# Side-chain replacements in a minibinder against a MarR family regulator

The target was a MarR family transcriptional regulator from Granulibacter bethesdensis.

Target sequence: MDIPPGEFCRLMHRVTTAWRREITRNVSHFGLTEASWRPLFYLGRAGDGVRQVELARMLDIESPSLVRLLDLLEGQSLIERYEDPADRRSKLLRMTAEGRRVLDQVLIICCRTDQALMALIEPEQLTACIKTLSDLEQVLTEDRMWDVAAGLPQVTEG

Starting minibinder sequence: MKLTAEEYIDIIKEEKGLSKEEAAILKYILEFYKGPDFKFTEEEFEELLLEKAPNYVERFGLLQ

A model of the two together, with the target as the first chain:
């Protein structure tokens, strides 16, 4: 089966978007949107003391956009911002006890969504898909892609 | 001895009588924080559960 160029990437994007939308539907009970539950999720993964700019990079959004989302989460008492003692211009983030309780519920919903979707896929197909995505991730994040591109002709004069 | 989250949860599932869903949720939480390939000592496993999943530790008596 021949796949048109770029279709695999577009399909991954559509699946990821639909998956996040499904989680968002189920977490709306907590007053969270897709834009707000994801910062809480990634803060939980990164741990207390992560910088705002680091979290923005993890979410692949602009820092001003993150500030608005952090205002919302802080107004819900789910996170706190505090100054870095070593650099007063930097804000560090931590999760409150209520934020951890909410994150626990988000994680349950994420797990249930994952299980429901994976149950629709034959185990051999799922194993092959995971291997393919893992191989692509390795190339994209671990210098294999750089090695492939490094063999391309360079402009010798600029 | 170091074991993955899945391996530890399989042991606890039998010892504490966790349902399939309860075990899956705990595995998901542990893998959320450390990844599926991280191998824990018993102390690291217990410490992470107490730090990141205290509600589940209490509800299921996991470290009693």
């Amino acid at each position: 089966m021949d796949i048109p160029p770029g279709e695999f990437c577009r399909l991954m994007h559509r699946v990821t978007t639909a998956w996040r939308r499904e989680i968002t539907r189920n977490v709306s009970h907590f007053g969270l949107t897709e834009a707000s539950w994801r910062p809480l999720f990634y803060l939980g993964r990164a741990g207390d003391g992560v910088r705002q700019v680091e979290l923005a990079r993890m979410l692949d959004i602009e820092s001003p956009s993150l500030v608005r989302l952090l205002d919302l989460l802080e107004g819900q008492s789910l996170i706190e911002r505090y100054e870095d003692p070593a650099d007063r211009r930097s804000k560090l983030l931590r999760m409150t006890a209520e934020g951890r309780r909410v994150l626990d519920q988000v994680l349950i919903i994420c797990c249930r969504t994952d299980q429901a979707l994976m149950a629709l896929i034959e185990p051999e197909q799922l194993t092959a898909c995971i291997k393919t995505l893992s191989d692509l991730e390795q190339v994209l994040t671990e210098d294999r892609m750089w090695d492939v591109a490094a063999g391309l002709p360079q402009v010798t004069e600029g | 001895m170091k074991l993955t989250a899945e391996e530890y949860i399989d042991i606890i599932k039998e010892e504490k009588g966790l349902s399939k869903e309860e075990a899956a949720i705990l595995k998901y939480i542990l893998e959320f924080y450390k990844g599926p390939d991280f191998k824990f000592t018993e102390e690291e496993f217990e410490e992470l559960l107490l730090e990141k999943a205290p509600n589940y530790v209490e509800r299921f008596g996991l470290l009693q």

All structures and outcomes were computed, not measured, with each design judged at its predicted interface.

## Candidate 1

The starting design, the initial template, received p.Glu21Arg and p.Phe32Met in its second helix. Glu21 had formed a salt bridge with target Arg112, and Phe32 had rested against target Phe41, Gly44, Arg45, Leu103 and Leu107.

The pair was predicted to weaken binding greatly, and the candidate could not be placed confidently on the target. Charge repulsion from Arg112, loss of the broad aromatic ring, or both could have been responsible.

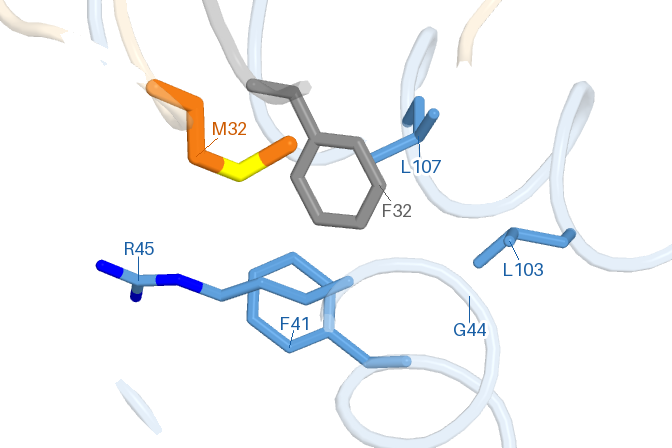
The p.Phe32Met replacement beside target Phe41, Gly44, Arg45, Leu103 and Leu107, with the old side chain gray, the new one orange and target residues blue. Here and below, any dashes link polar atoms that lie close in one sampled model; the discussion ignores those that don't recur across predictions.

## Candidate 2

The replacement p.Ile25Asn altered a second-helix residue that had packed against target Ile108.

Weaker binding was predicted. Asn25 still touched Ile108, so the cost probably lay in the chemistry of the contact: an amide gives up favorable interactions with water when it lies against hydrocarbon, which offers no hydrogen bonds in return.

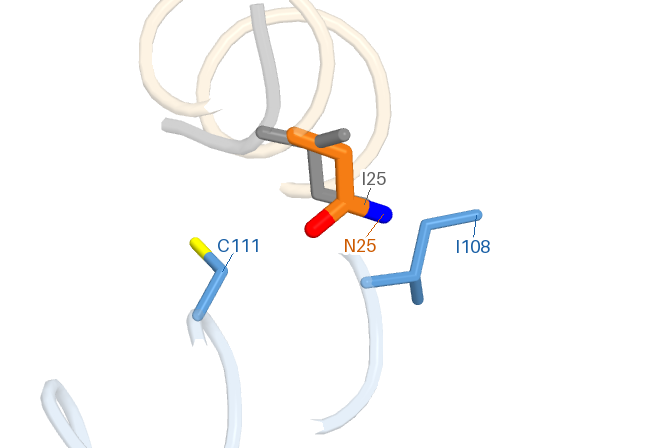
The p.Ile25Asn replacement with target Ile108 and Cys111.

## Candidate 3

This candidate combined p.Ala24Arg and p.Tyr33Ile, both in the second helix. Ala24 had only grazed target Cys111 and Gln115, while Tyr33 had lain against target Gly44.

Together they were predicted to weaken binding. No reliable pose emerged. Arginine may have been too long for position 24, or isoleucine unable to cover Gly44 as a flat ring could, but these effects were not separated.

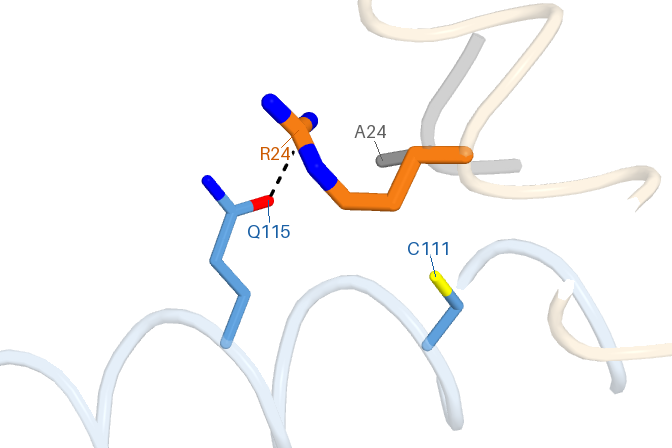
The p.Ala24Arg replacement with target Cys111 and Gln115.

## Candidate 4

Here p.Glu21Gln accompanied p.Asn55Glu. Glu21 had paired with target Arg112, whereas Asn55, in the fourth helix, had made no consistent contact with the target.

The prediction was for weaker binding, with the binder's position left uncertain. Glutamine retains roughly the shape of glutamate but cannot form a salt bridge, which may have mattered, as may the added negative charge at position 55.

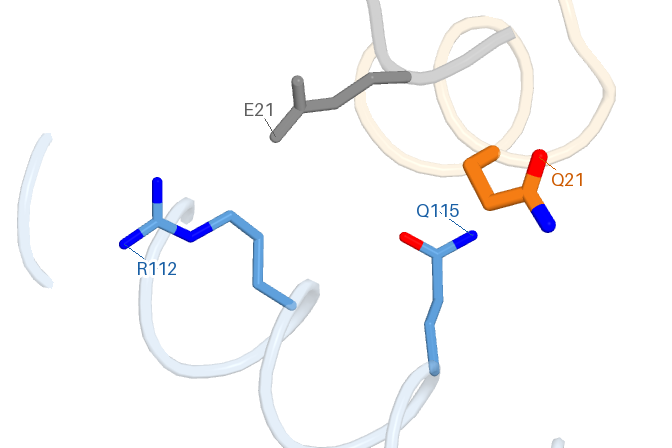
The p.Glu21Gln replacement with target Arg112 and Gln115.

## Candidate 5

Histidine was introduced twice, through p.Ile29His and p.Phe32His. Ile29 had contacted target Leu107, which also belonged to the patch beneath the binder's Phe32.

These replacements were predicted to weaken binding and yielded no trustworthy arrangement of the complex. Histidine is aromatic but considerably more polar than either original residue, so it plausibly suited this largely nonpolar surface poorly at one or both positions.

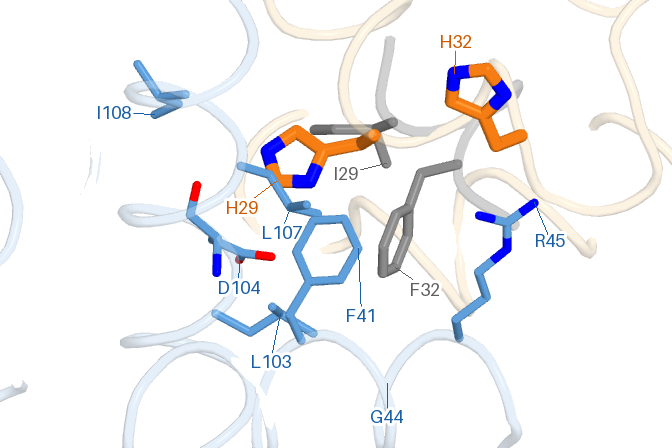
The p.Phe32His and p.Ile29His replacements, laid onto the template's pose, with target Phe41, Gly44, Arg45, Leu103, Asp104, Leu107 and Ile108.

## Candidate 6

The replacements were p.Ala24Thr and p.Ile29Val. Ala24 had lain just within reach of target Cys111 and Gln115, and Ile29 had packed against target Leu107.

This combination was predicted to strengthen binding and became the template. Thr24 settled against Gln115, while the smaller Val29 kept the Leu107 contact. In the binder's fourth helix, Asn55 now touched target Asp104, and Tyr56 formed a hydrogen bond to the Asp104 backbone. A little more bulk at one position and a little less at the other may have seated the binder better, although neither replacement was tested alone.

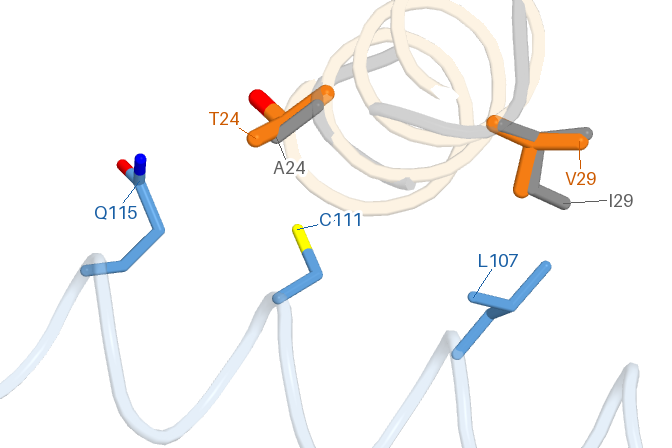
The p.Ala24Thr and p.Ile29Val replacements with target Leu107, Cys111 and Gln115.

## Candidate 7

The new template received p.Glu31Leu, at a second-helix position without lasting target contact.

Binding was predicted to weaken. Leu31 did not engage the target either, but the binder's Asn55 no longer packed against target Asp104. The effect was presumably indirect, and the local contacts did not explain it.

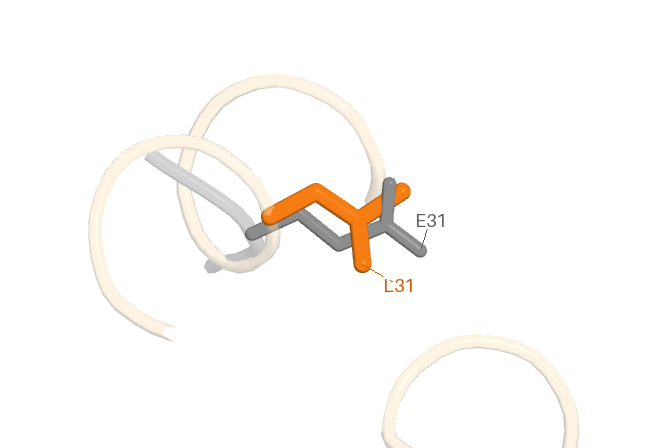
The p.Glu31Leu replacement, with no target residue near enough to be drawn.

## Candidate 8

With p.Ile25Gly, the side chain that had rested on target Ile108 was removed.

A large weakening of binding was predicted, and no dependable pose was found. Glycine leaves nothing to cover Ile108 and tends to destabilize helices. Together with p.Ile25Asn, this suggested that position 25 needed a substantial nonpolar side chain.

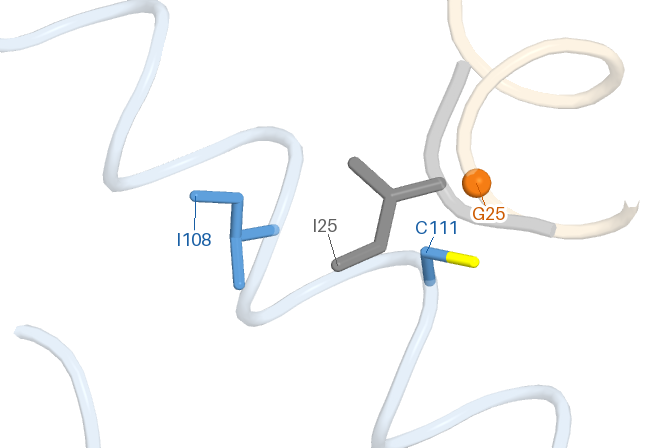
The p.Ile25Gly replacement with target Ile108 and Cys111.

## Candidate 9

This candidate carried p.Glu21Asp and p.Ile25Glu. In the template, Glu21 had bridged to target Arg112, and Ile25, one helical turn away, had covered target Ile108.

It was predicted to weaken binding markedly. The shorter Asp21 lost steady contact, while Glu25 took over the Arg112 salt bridge and still lay against Ile108. The binder's Tyr28 gained contact with target Leu107, but Thr24 left target Gln115, and Asn55 lost its packing and hydrogen bond with target Asp104. The relocated salt bridge apparently could not offset these losses and the placement of a charge on a nonpolar surface.

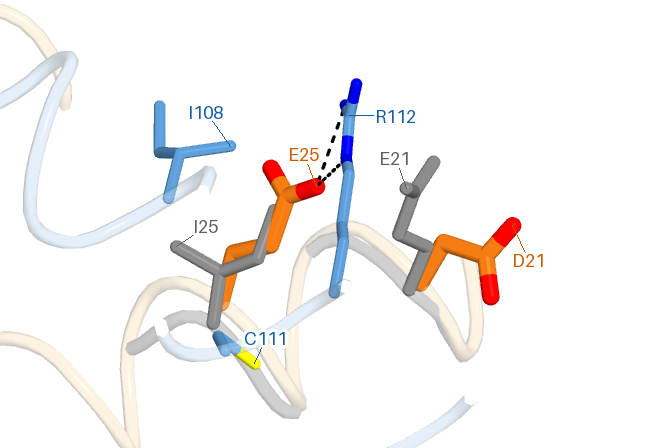
The p.Ile25Glu and p.Glu21Asp replacements with target Ile108, Cys111 and Arg112.

## Candidate 10

Next, p.Glu21Trp was paired with p.Phe32Met. Glu21 had been the partner of target Arg112. Phe32 had packed against target Phe41, Gly44, Arg45 and Leu107, and its backbone had formed a hydrogen bond with Arg45.

Predicted binding was much weaker, and the pose was unresolved. As in candidate 1, both an acidic side chain and an aromatic ring had been removed, so the loss could not be assigned to methionine alone.

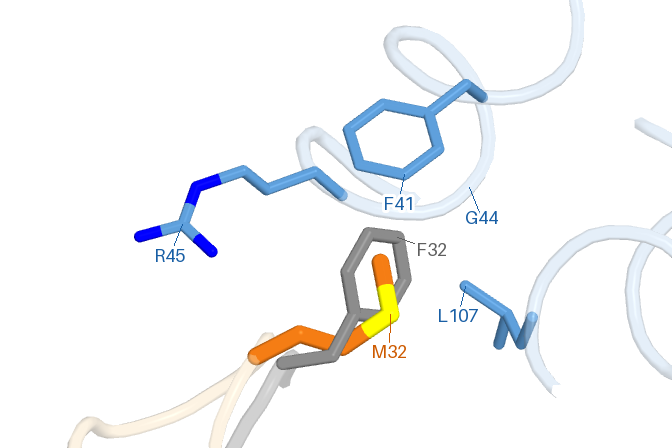
The p.Phe32Met replacement, laid onto the template's pose, with target Phe41, Gly44, Arg45 and Leu107.

## Candidate 11

The fourth helix received p.Asn55Phe and p.Tyr56Leu. Asn55 had touched and hydrogen-bonded to target Asp104. Tyr56 had packed against target Asp104 and Ile108, with a hydrogen bond to the Asp104 backbone.

The pair was predicted to strengthen binding and was carried forward in the template. Phe55 lay against target Arg101 and Asp104, and Leu56 kept contact with Asp104 and Ile108. Although the hydrogen bonds were gone, broader nonpolar packing probably outweighed them, since even charged residues such as arginine offer hydrocarbon stems for a ring to rest on. The individual contributions remained unknown.

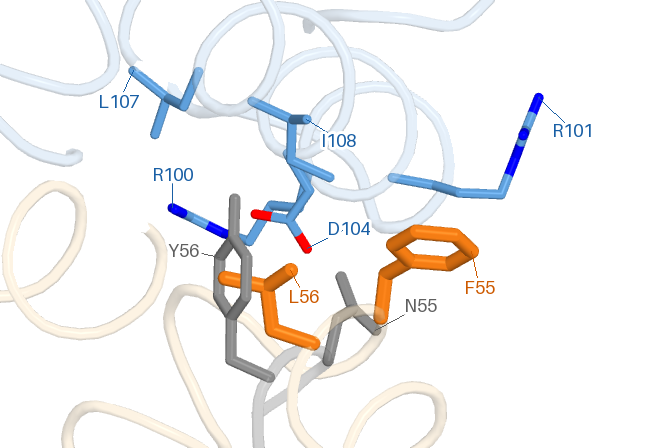
The p.Asn55Phe and p.Tyr56Leu replacements with target Arg100, Arg101, Asp104, Leu107 and Ile108.

## Candidate 12

In the third helix, p.Glu46Ile changed a residue that had made no persistent target contact.

Predicted binding was essentially unchanged, and the template was retained. Ile46 also stayed clear of the target, so its nonpolar side chain presumably had nothing to contribute there.

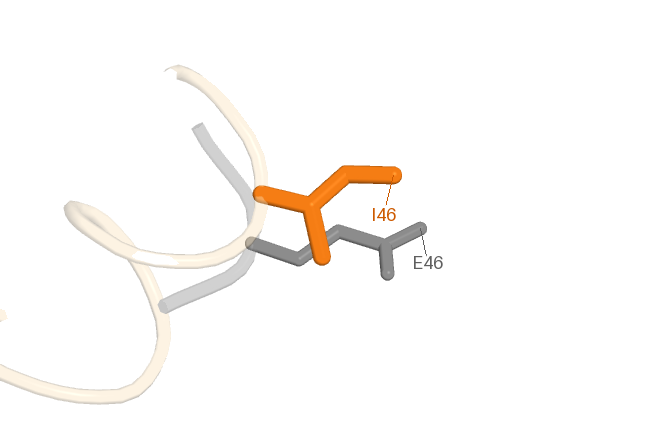
The p.Glu46Ile replacement, with no target residue in drawing range.

## Candidate 13

This candidate joined p.Leu3Lys with p.Ile25Leu. Leu3, in a loop near the binder's amino terminus, had not engaged the target, while Ile25 had contacted target Ile108.

Binding was predicted to stay about the same, so neither replacement was adopted. Lys3 made no steady contact. Leu25 covered Ile108 and also reached target Cys111, but the salt bridge from the binder's Glu21 to target Arg112 disappeared. Leucine apparently met the need for nonpolar bulk, and its added contact may have balanced the lost bridge.

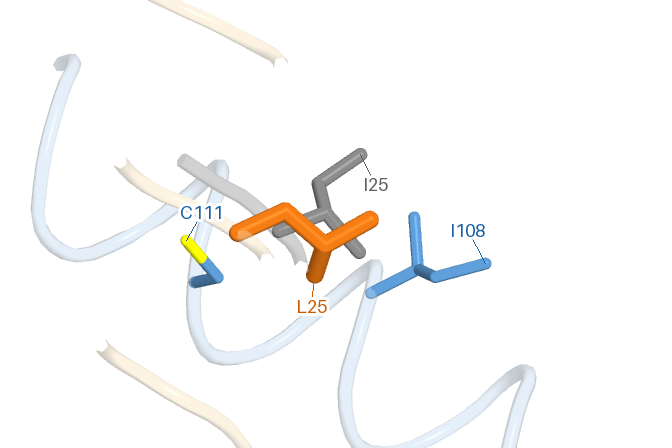
The p.Ile25Leu replacement with target Ile108 and Cys111.

## Candidate 14

The template received p.Glu21Pro and p.Glu51Asp. Glu21 had formed the salt bridge to target Arg112, and Glu51, in the third helix, had only brushed target Arg100.

The result was a sharp predicted weakening of binding. Pro21 had no stable target contact, whereas Asp51 kept the marginal one with Arg100. Proline seemed the likelier cause, because it removes the charge and can distort a helix, but it was not tested separately.

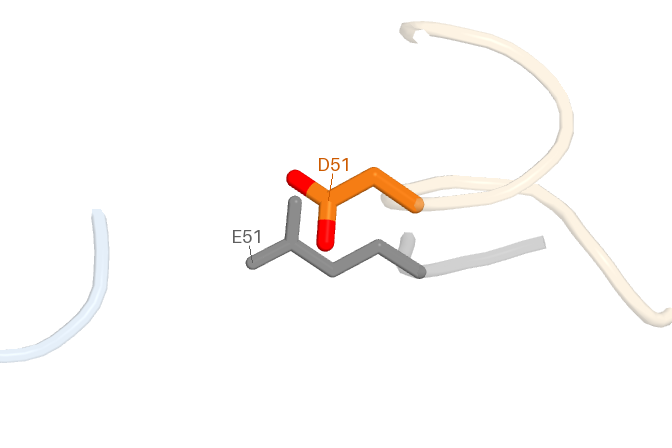
The p.Glu51Asp replacement, with no target residue close enough to appear.

## Candidate 15

Here p.Glu21Lys was combined with p.Tyr28Phe, both in the second helix. Glu21 had paired with target Arg112, and Tyr28 had packed against target Cys110 and Cys111.

The combination was predicted to weaken binding severely. Phe28 preserved the cysteine contacts, while Lys21 made no lasting contact. This pointed to the charge reversal near Arg112, although a role for the missing tyrosine hydroxyl could not be excluded.

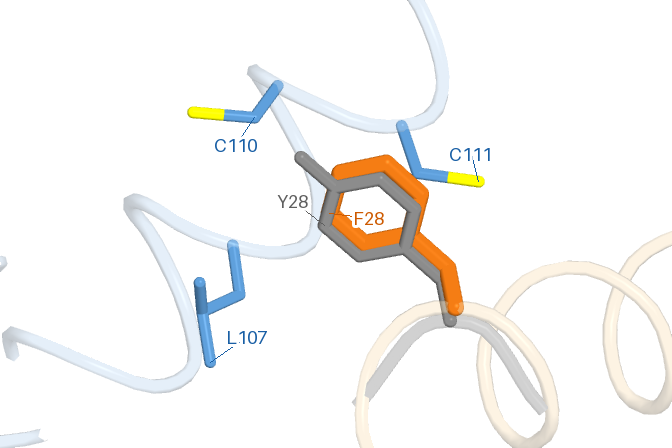
The p.Tyr28Phe replacement with target Leu107, Cys110 and Cys111.

## Candidate 16

Glycine was introduced through p.Thr24Gly and p.Pro54Gly. Thr24 had rested against target Gln115, and Pro54, in the fourth helix, had lightly touched target Asp104.

Weaker binding was predicted for this pair. Gly24 only skimmed target Cys111 and Gln115, and Gly54 had no steady contact. Reduced packing and a more flexible backbone were both plausible causes.

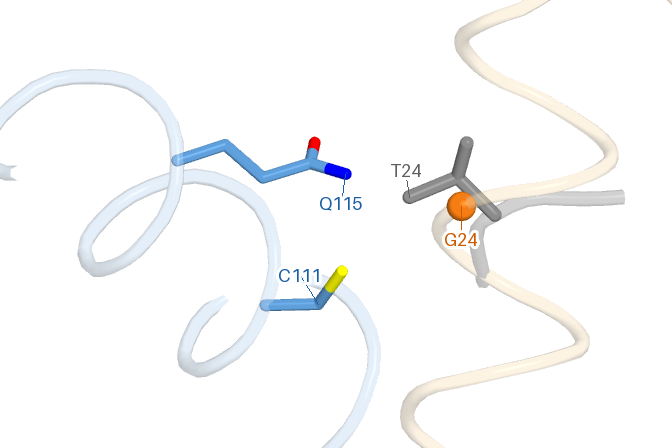
The p.Thr24Gly replacement with target Cys111 and Gln115.

## Candidate 17

The replacement p.Leu49Met altered a third-helix residue with no consistent target contact.

It was predicted to strengthen binding and was kept. Met49 did not engage the target either, but the binder's Arg59 no longer lay close to the like-charged target Arg112. Methionine may have adjusted the binder's internal packing and so relieved that repulsion, although no direct contact accounted for the gain.

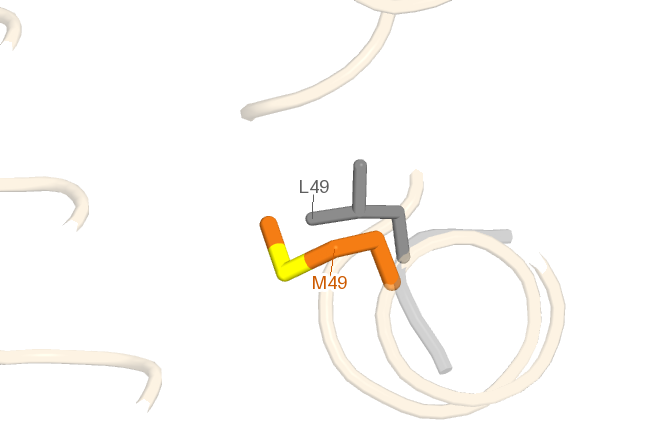
The p.Leu49Met replacement, with no target residue close enough to be shown.

## Final design and target preferences

Candidate 17 was the best design overall, carrying p.Ala24Thr, p.Ile29Val, p.Leu49Met, p.Asn55Phe and p.Tyr56Leu. It was predicted to bind far more strongly than the starting design, and its interface was modelled with confidence.

Final sequence: MKLTAEEYIDIIKEEKGLSKEEATILKYVLEFYKGPDFKFTEEEFEELMLEKAPFLVERFGLLQ

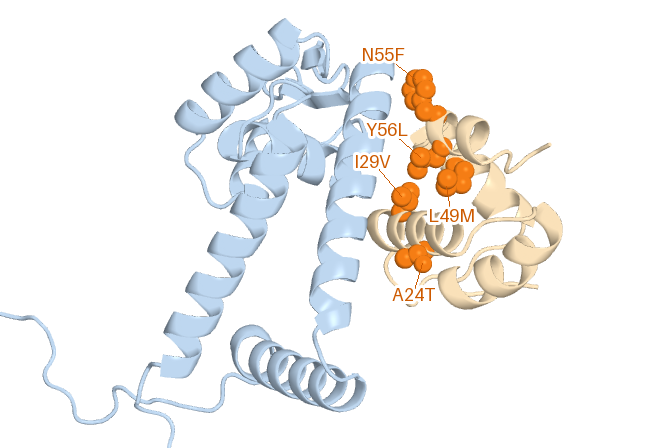
The whole final complex, with the target pale blue, the binder pale orange and side chains differing from the start as orange spheres.

The predictions favored a largely nonpolar face on the binder's second helix. This meant a sizable aliphatic residue at position 25 against target Ile108, an aromatic ring at 28 against Cys110 and Cys111, a compact hydrophobic residue at 29 against Leu107, and phenylalanine at 32 against Phe41, Gly44, Arg45 and Leu107.

At one end of this face, the favored design had threonine at position 24 against target Gln115 and glutamate at 21 opposite Arg112. Every candidate that replaced Glu21 fared worse, although each carried a second replacement, and candidate 13 lost the salt bridge without a net penalty. In the fourth helix, the predictions preferred nonpolar packing, with Phe55 finally resting on target Arg101 and Leu56 on target Asp104. The binder's Lys52 remained near target Arg100, a possible repulsion that was never tested.

The predictions argued most directly against asparagine or glycine at position 25 and leucine at 31. With less certainty, because these changes came in pairs, they also disfavored glutamate at 25, histidine at 29 or 32, methionine at 32, arginine or glycine at 24, and positive charge or proline at 21.